Target, cytidine deaminase: MAQERPSCAVEPEHVQRLLLSSREAKKSAYCPYSRFPVGAALLTGDGRIFSGCNIENACYPLGVCAERTAIQKAISEGYKDFRAIAISSDLQEEFISPCGACRQVMREFGTDWAVYMTKPDGTFVVRTVQELLPASFGPEDLQKIQ

Starting antibody Fv: VH: QVQLQESGPGLVAPSQSLSITCTVSGFSLSNSFLNWVRQPPGKGLEWLGMIIFDDETSYNSALKSRLSISKDNSKSQVFLKMNSLHTDDTARYYCARLFILDDHYWGQGTTVTVSS VL: DIVLTQSPASLSASVGETVTITCRASGNIEELVAWYQQKQGKSPQLLVYYASYLADGVPSRFSGSGSGTQYSLKINSLQPDDFGSYYCQHRGSKSTFGGGTKLEIK

The site combines a helix running through the target's Pro12, Glu13, Gln16, Arg17, Leu19, Leu20, Arg23 and Glu24 with a strand carrying Phe124, plus nearby Arg5, Phe95 and Asp121. The light chain (LC) and the third binding loop of the heavy chain (HC) cover the helix, while the first two HC loops meet the strand.

All structures and outcomes here are computed, and none has been checked by experiment. Antibody residues are labelled HC or LC and numbered sequentially along each chain; other residues are the target's. Each candidate is built from, and compared with, the reference, meaning the best design so far.

With HC L101Q, predicted affinity falls sharply. HC Leu101, in CDR-H3, rests against Leu19, Leu20 and Arg23, whereas the glutamine candidate cannot be placed reliably. A polar amide is probably a poor partner for the greasy patch formed by those leucines.

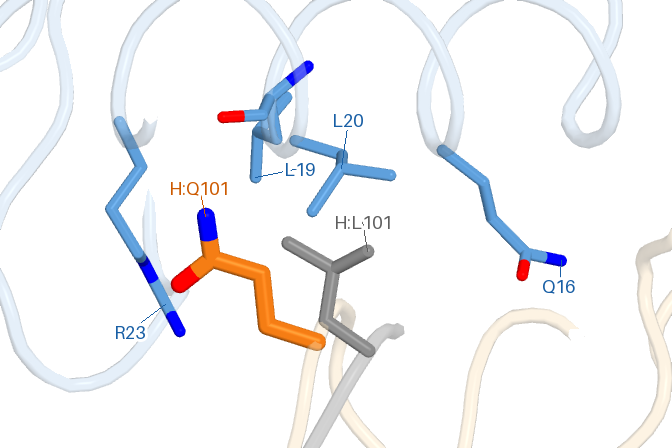
HC L101Q overlaid on the earlier pose near Gln16, Leu19, Leu20 and Arg23, with the old side chain gray, the new one orange and target residues blue. The close-ups each come from a single predicted structure, whose polar contacts are dashed; a bond that most other predictions lack is treated as absent in the text.

LC L32I comes out far behind in the prediction. LC Leu32, in CDR-L1, lies against Glu13 and Gln16, and with isoleucine the binding mode becomes uncertain. The two are equally large and similarly hydrophobic, so shape is the likely issue: isoleucine branches closer to the backbone.

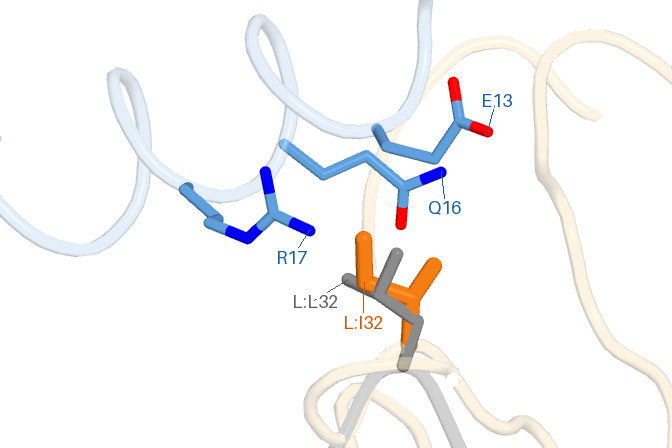
LC L32I beside Glu13, Gln16 and Arg17.

The LC Y53D candidate is expected to be a much weaker binder. The ring of LC Tyr53, in CDR-L2, covers Leu20 and Glu24, while aspartate yields no dependable complex. It plausibly removes cover from the leucine and brings a negative charge toward the glutamate.

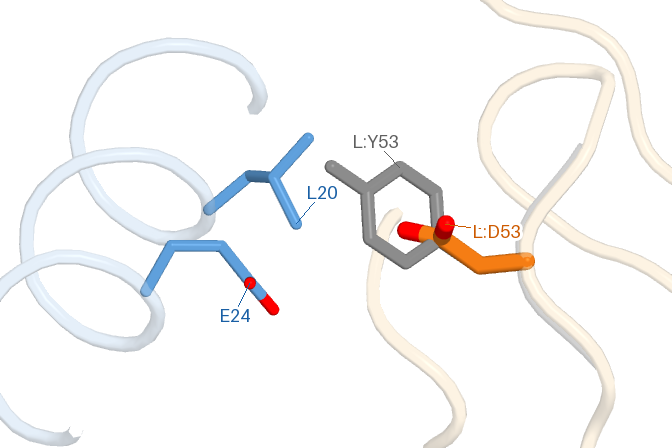
LC Y53D superimposed on the earlier pose, with Leu20 and Glu24.

Nearby in that loop, LC Y50D causes a steep fall in predicted affinity. LC Tyr50 also leans on Leu20, and the model finds no convincing arrangement for its replacement. A short carboxylate is presumably no substitute for a broad ring against this hydrophobic surface.

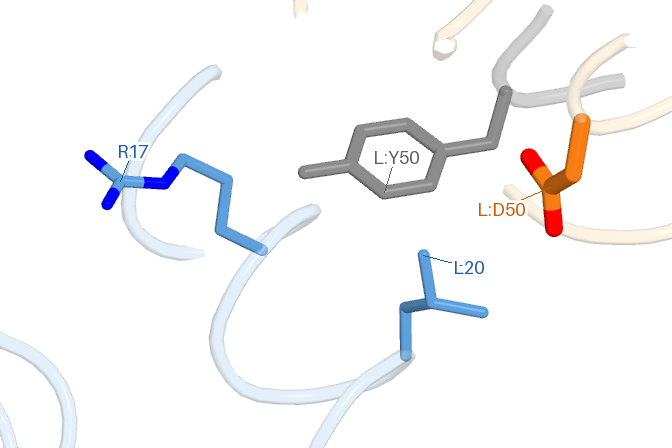
LC Y50D with Arg17 and Leu20.

LC G92I, in CDR-L3, puts the candidate well behind in the prediction. LC Gly92 only grazes Pro12, Glu13 and Gln16, and isoleucine leaves the docking unresolved. Both neighbours, LC Arg91 and LC Ser93, hydrogen bond to the helix through their backbones, so a bulky residue between them may crowd the target or distort the loop.

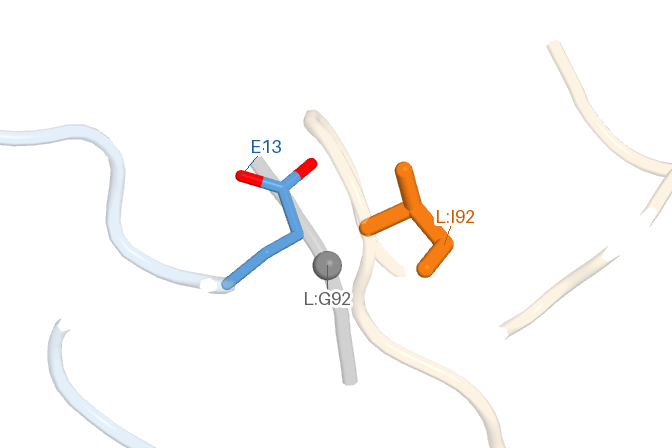
LC G92I laid onto the earlier pose next to Glu13.

HC D54G and HC F99P together give a far weaker predicted binder. HC Asp54, in CDR-H2, touches Arg5, while HC Phe99, in CDR-H3, has no consistent target contact at this stage. The candidate has no trustworthy pose. Glycine loosens a backbone and proline constrains it, so either could upset its loop, and their effects cannot be separated.

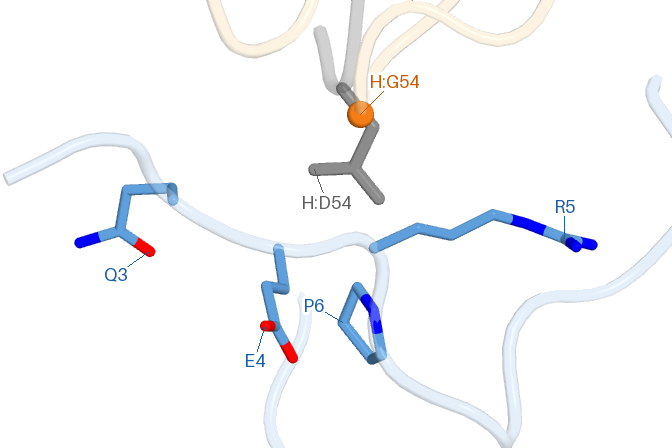
HC D54G near Gln3, Glu4, Arg5 and Pro6.

Combining HC F33Y with LC Y53F raises predicted affinity. HC residue 33, in CDR-H1, still sits against Phe124 after gaining a hydroxyl, and LC residue 53 still covers Leu20 and Glu24 after losing one. Elsewhere, HC Asn31 gains a backbone-to-backbone hydrogen bond with Phe124, and HC Glu56 loses its salt bridge to Arg5. Better seating on the strand may outweigh that loss, though this candidate cannot show which substitution is responsible. Both enter the reference.

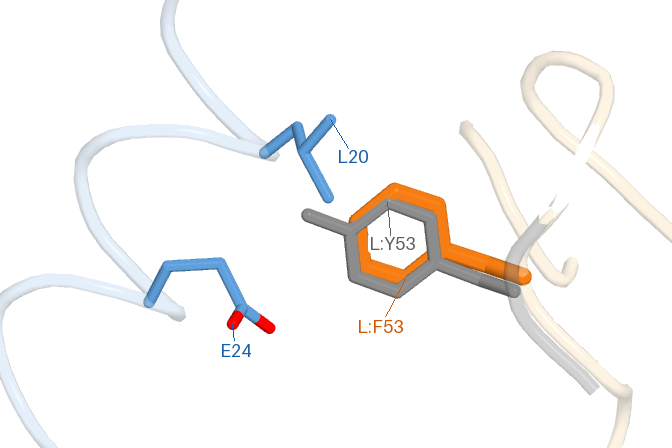
LC Y53F with Leu20 and Glu24.

Predicted affinity drops heavily with LC L32F. The leucine's fit against Glu13 and Gln16 gives way to a complex that cannot be modelled with confidence. Taken with the isoleucine result, this suggests a space that is particular about both size and shape.

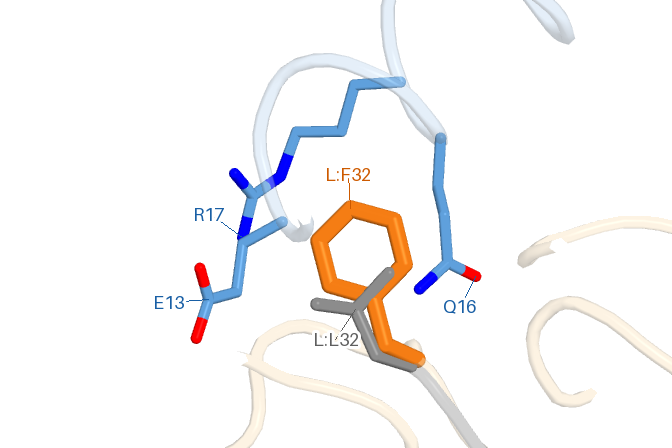
LC L32F overlaid on the earlier pose beside Glu13, Gln16 and Arg17.

LC F53L comes out behind in the prediction. Phenylalanine spans Leu20 and Glu24, but leucine reaches only Leu20. Keeping a hydrophobic contact probably explains why it suffers less than aspartate did, while the ring's extra reach still seems useful.

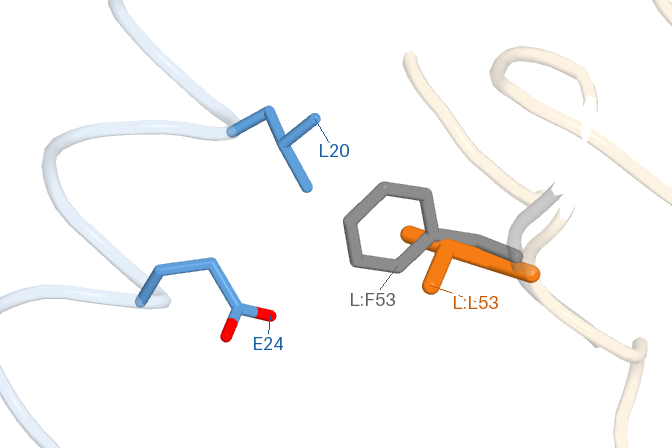
LC F53L alongside Leu20 and Glu24.

HC I52D, in CDR-H2, is expected to make a stronger binder. Neither isoleucine nor aspartate touches the target consistently, so the contacts do not explain the gain. An effect on loop shape is possible but speculative. The reference now includes HC Asp52.

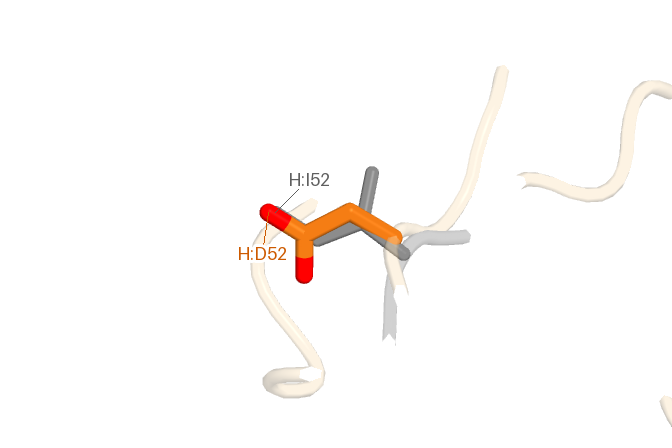
HC I52D, with no target residue close enough to draw.

Next door, predicted affinity rises with HC F53Y. In the reference, HC Phe53 lies against Phe124 and Val126. Tyrosine keeps that packing and adds a hydrogen bond to Tyr116, while HC Ile100 picks up contact with Gln16. The hydroxyl likely helps because it finds a polar partner without displacing the ring. This substitution is carried forward.

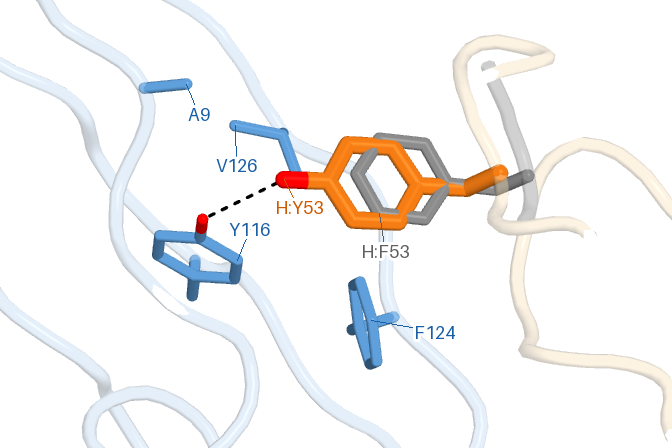
HC F53Y among Ala9, Tyr116, Phe124 and Val126.

HC Y33L leaves the candidate far behind in the prediction. HC Tyr33 by now touches both Pro12 and Phe124, linking the helix and strand, and with leucine no reliable pose emerges. Since phenylalanine and tyrosine both sit against Phe124, a flat aromatic face appears to be what this position needs.

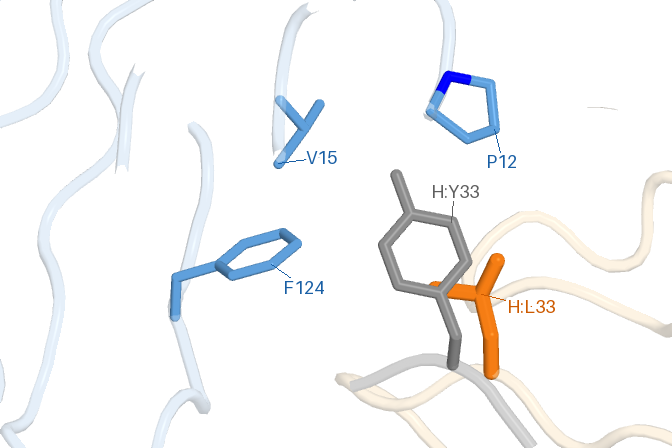
HC Y33L with Pro12, Val15 and Phe124.

For LC S93D, predicted affinity falls. LC Ser93 touches Pro12 and hydrogen bonds to Glu13 through both backbone and side chain. Aspartate keeps the Pro12 contact and the backbone bond, and also bonds to the Glu13 backbone, but it places a negative charge beside that glutamate. The repulsion probably outweighs new contacts from HC Met50 to Pro12 and from HC Asp54 to Arg5.

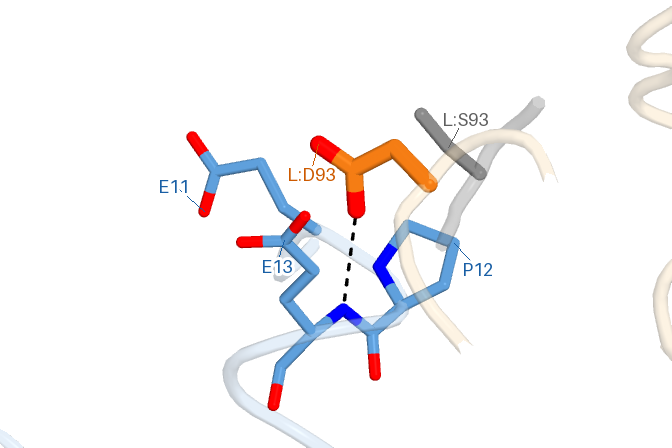
LC S93D next to Glu11, Pro12 and Glu13.

The HC F99L candidate comes out ahead in the prediction. HC Phe99 has by this point settled against Pro12 and Gln16, while leucine touches only Gln16. The smaller side chain might let CDR-H3 sit more comfortably, but the contacts offer no clear reason. HC Leu99 joins the reference.

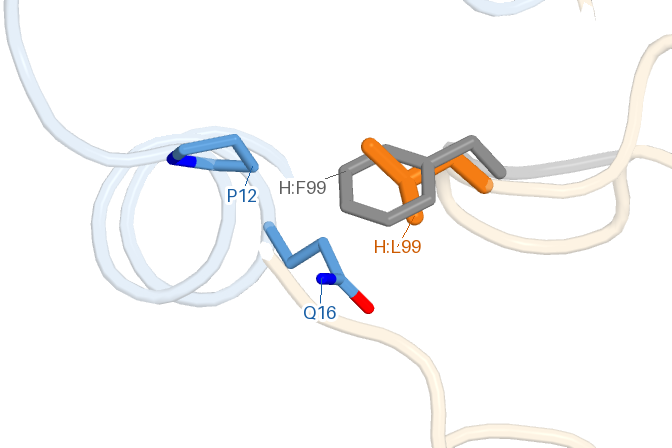
HC F99L with Pro12 and Gln16.

HC N31I, in CDR-H1, is expected to be a weaker binder. HC Asn31 touches Phe95 and Phe124, and both its backbone and side chain hydrogen bond to the Phe124 backbone. Isoleucine retains the packing and backbone bond and adds contact with Thr123, while HC Leu99 reaches Pro12. It cannot make the side-chain bond, however, which seems to matter more than the added packing.

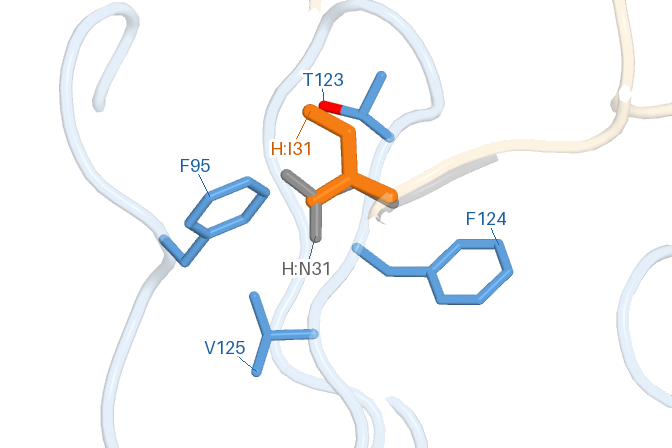
HC N31I beside Phe95, Thr123, Phe124 and Val125.

Restoring the original tyrosine with LC F53Y leaves predicted affinity essentially unchanged. Either ring covers Leu20 and Glu24, so the hydroxyl appears dispensable. This hints that HC F33Y drove the earlier paired gain, although the surrounding design has since changed. The reference keeps phenylalanine.

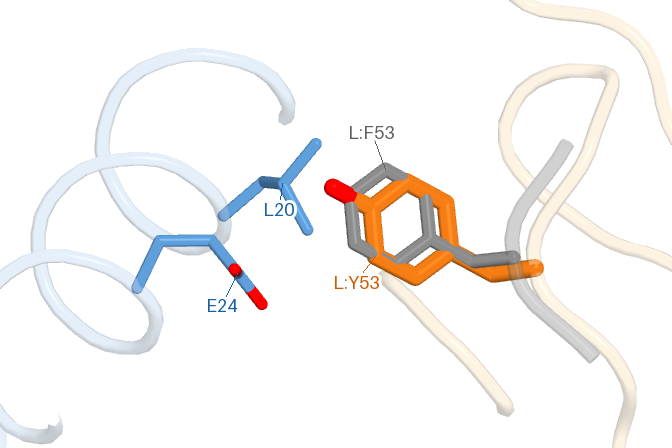
LC F53Y against Leu20 and Glu24.

LC L32F, applied to the updated reference, again lands far behind in the prediction. This time the contacts can be read: the ring keeps leucine's partners, Glu13 and Gln16, and adds Arg17. Meanwhile LC Tyr50 loses Arg17, HC Ile100 loses Gly122, and the HC Asn31 side chain loses its bond to Phe124. The larger residue may shift the whole Fv, gaining contact locally at the expense of both chains' fit.

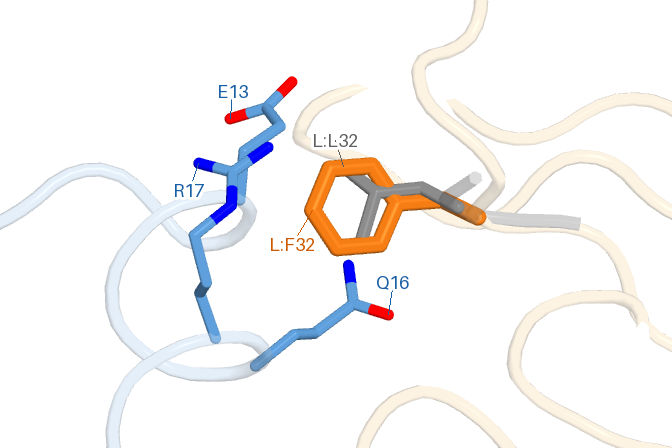
LC L32F with Glu13, Gln16 and Arg17.

The best design overall carries HC F33Y, HC I52D, HC F53Y, HC F99L and LC Y53F. Its interface is modelled confidently, and it is expected to be a much stronger binder than the starting antibody.

Final sequence: VH: QVQLQESGPGLVAPSQSLSITCTVSGFSLSNSYLNWVRQPPGKGLEWLGMIDYDDETSYNSALKSRLSISKDNSKSQVFLKMNSLHTDDTARYYCARLLILDDHYWGQGTTVTVSS VL: DIVLTQSPASLSASVGETVTITCRASGNIEELVAWYQQKQGKSPQLLVYYASFLADGVPSRFSGSGSGTQYSLKINSLQPDDFGSYYCQHRGSKSTFGGGTKLEIK

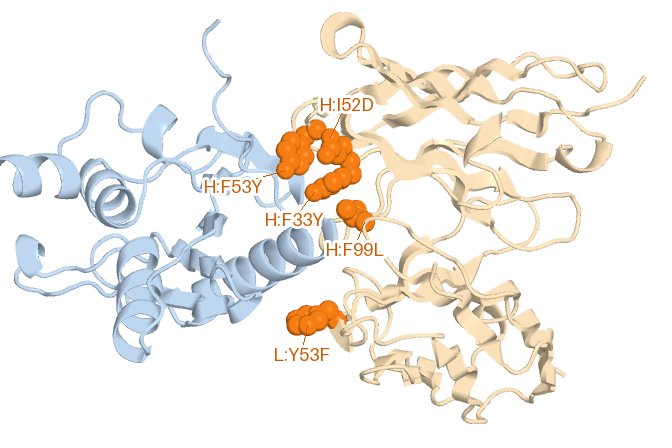
The final complex, with the target pale blue, the binder pale orange and side chains that differ from the start as orange spheres.

Along the helix, the predictions favor hydrophobic cover around Leu19 and Leu20: leucine at HC 101, tyrosine at LC 50, and either phenylalanine or tyrosine at LC 53. Near Glu13 and Gln16 they favor a close fit, with leucine at LC 32, glycine at LC 92 and a neutral, hydrogen-bonding serine at LC 93. Leucine is preferred to phenylalanine at HC 99.

On the strand, they favor an aromatic at HC 33 against Phe124, a tyrosine at HC 53 that reaches Tyr116, and an asparagine at HC 31 that bonds to the target's backbone. Aspartate at HC 52 helps without an evident contact. HC Ile100 packing between the helix and Gly122, the HC Asp102 salt bridge to Arg23, and the hydrogen bonds from HC Arg97 to Asp121 and LC Arg91 to Gln16 complete the modelled interface, though these positions are never varied.

The predictions argue against polar or charged replacements over the leucine patch, negative charge beside Glu13 or Glu24, leucine in place of the rings at HC 33 and LC 53, and extra bulk or branching near the backbone at LC 32 and LC 92.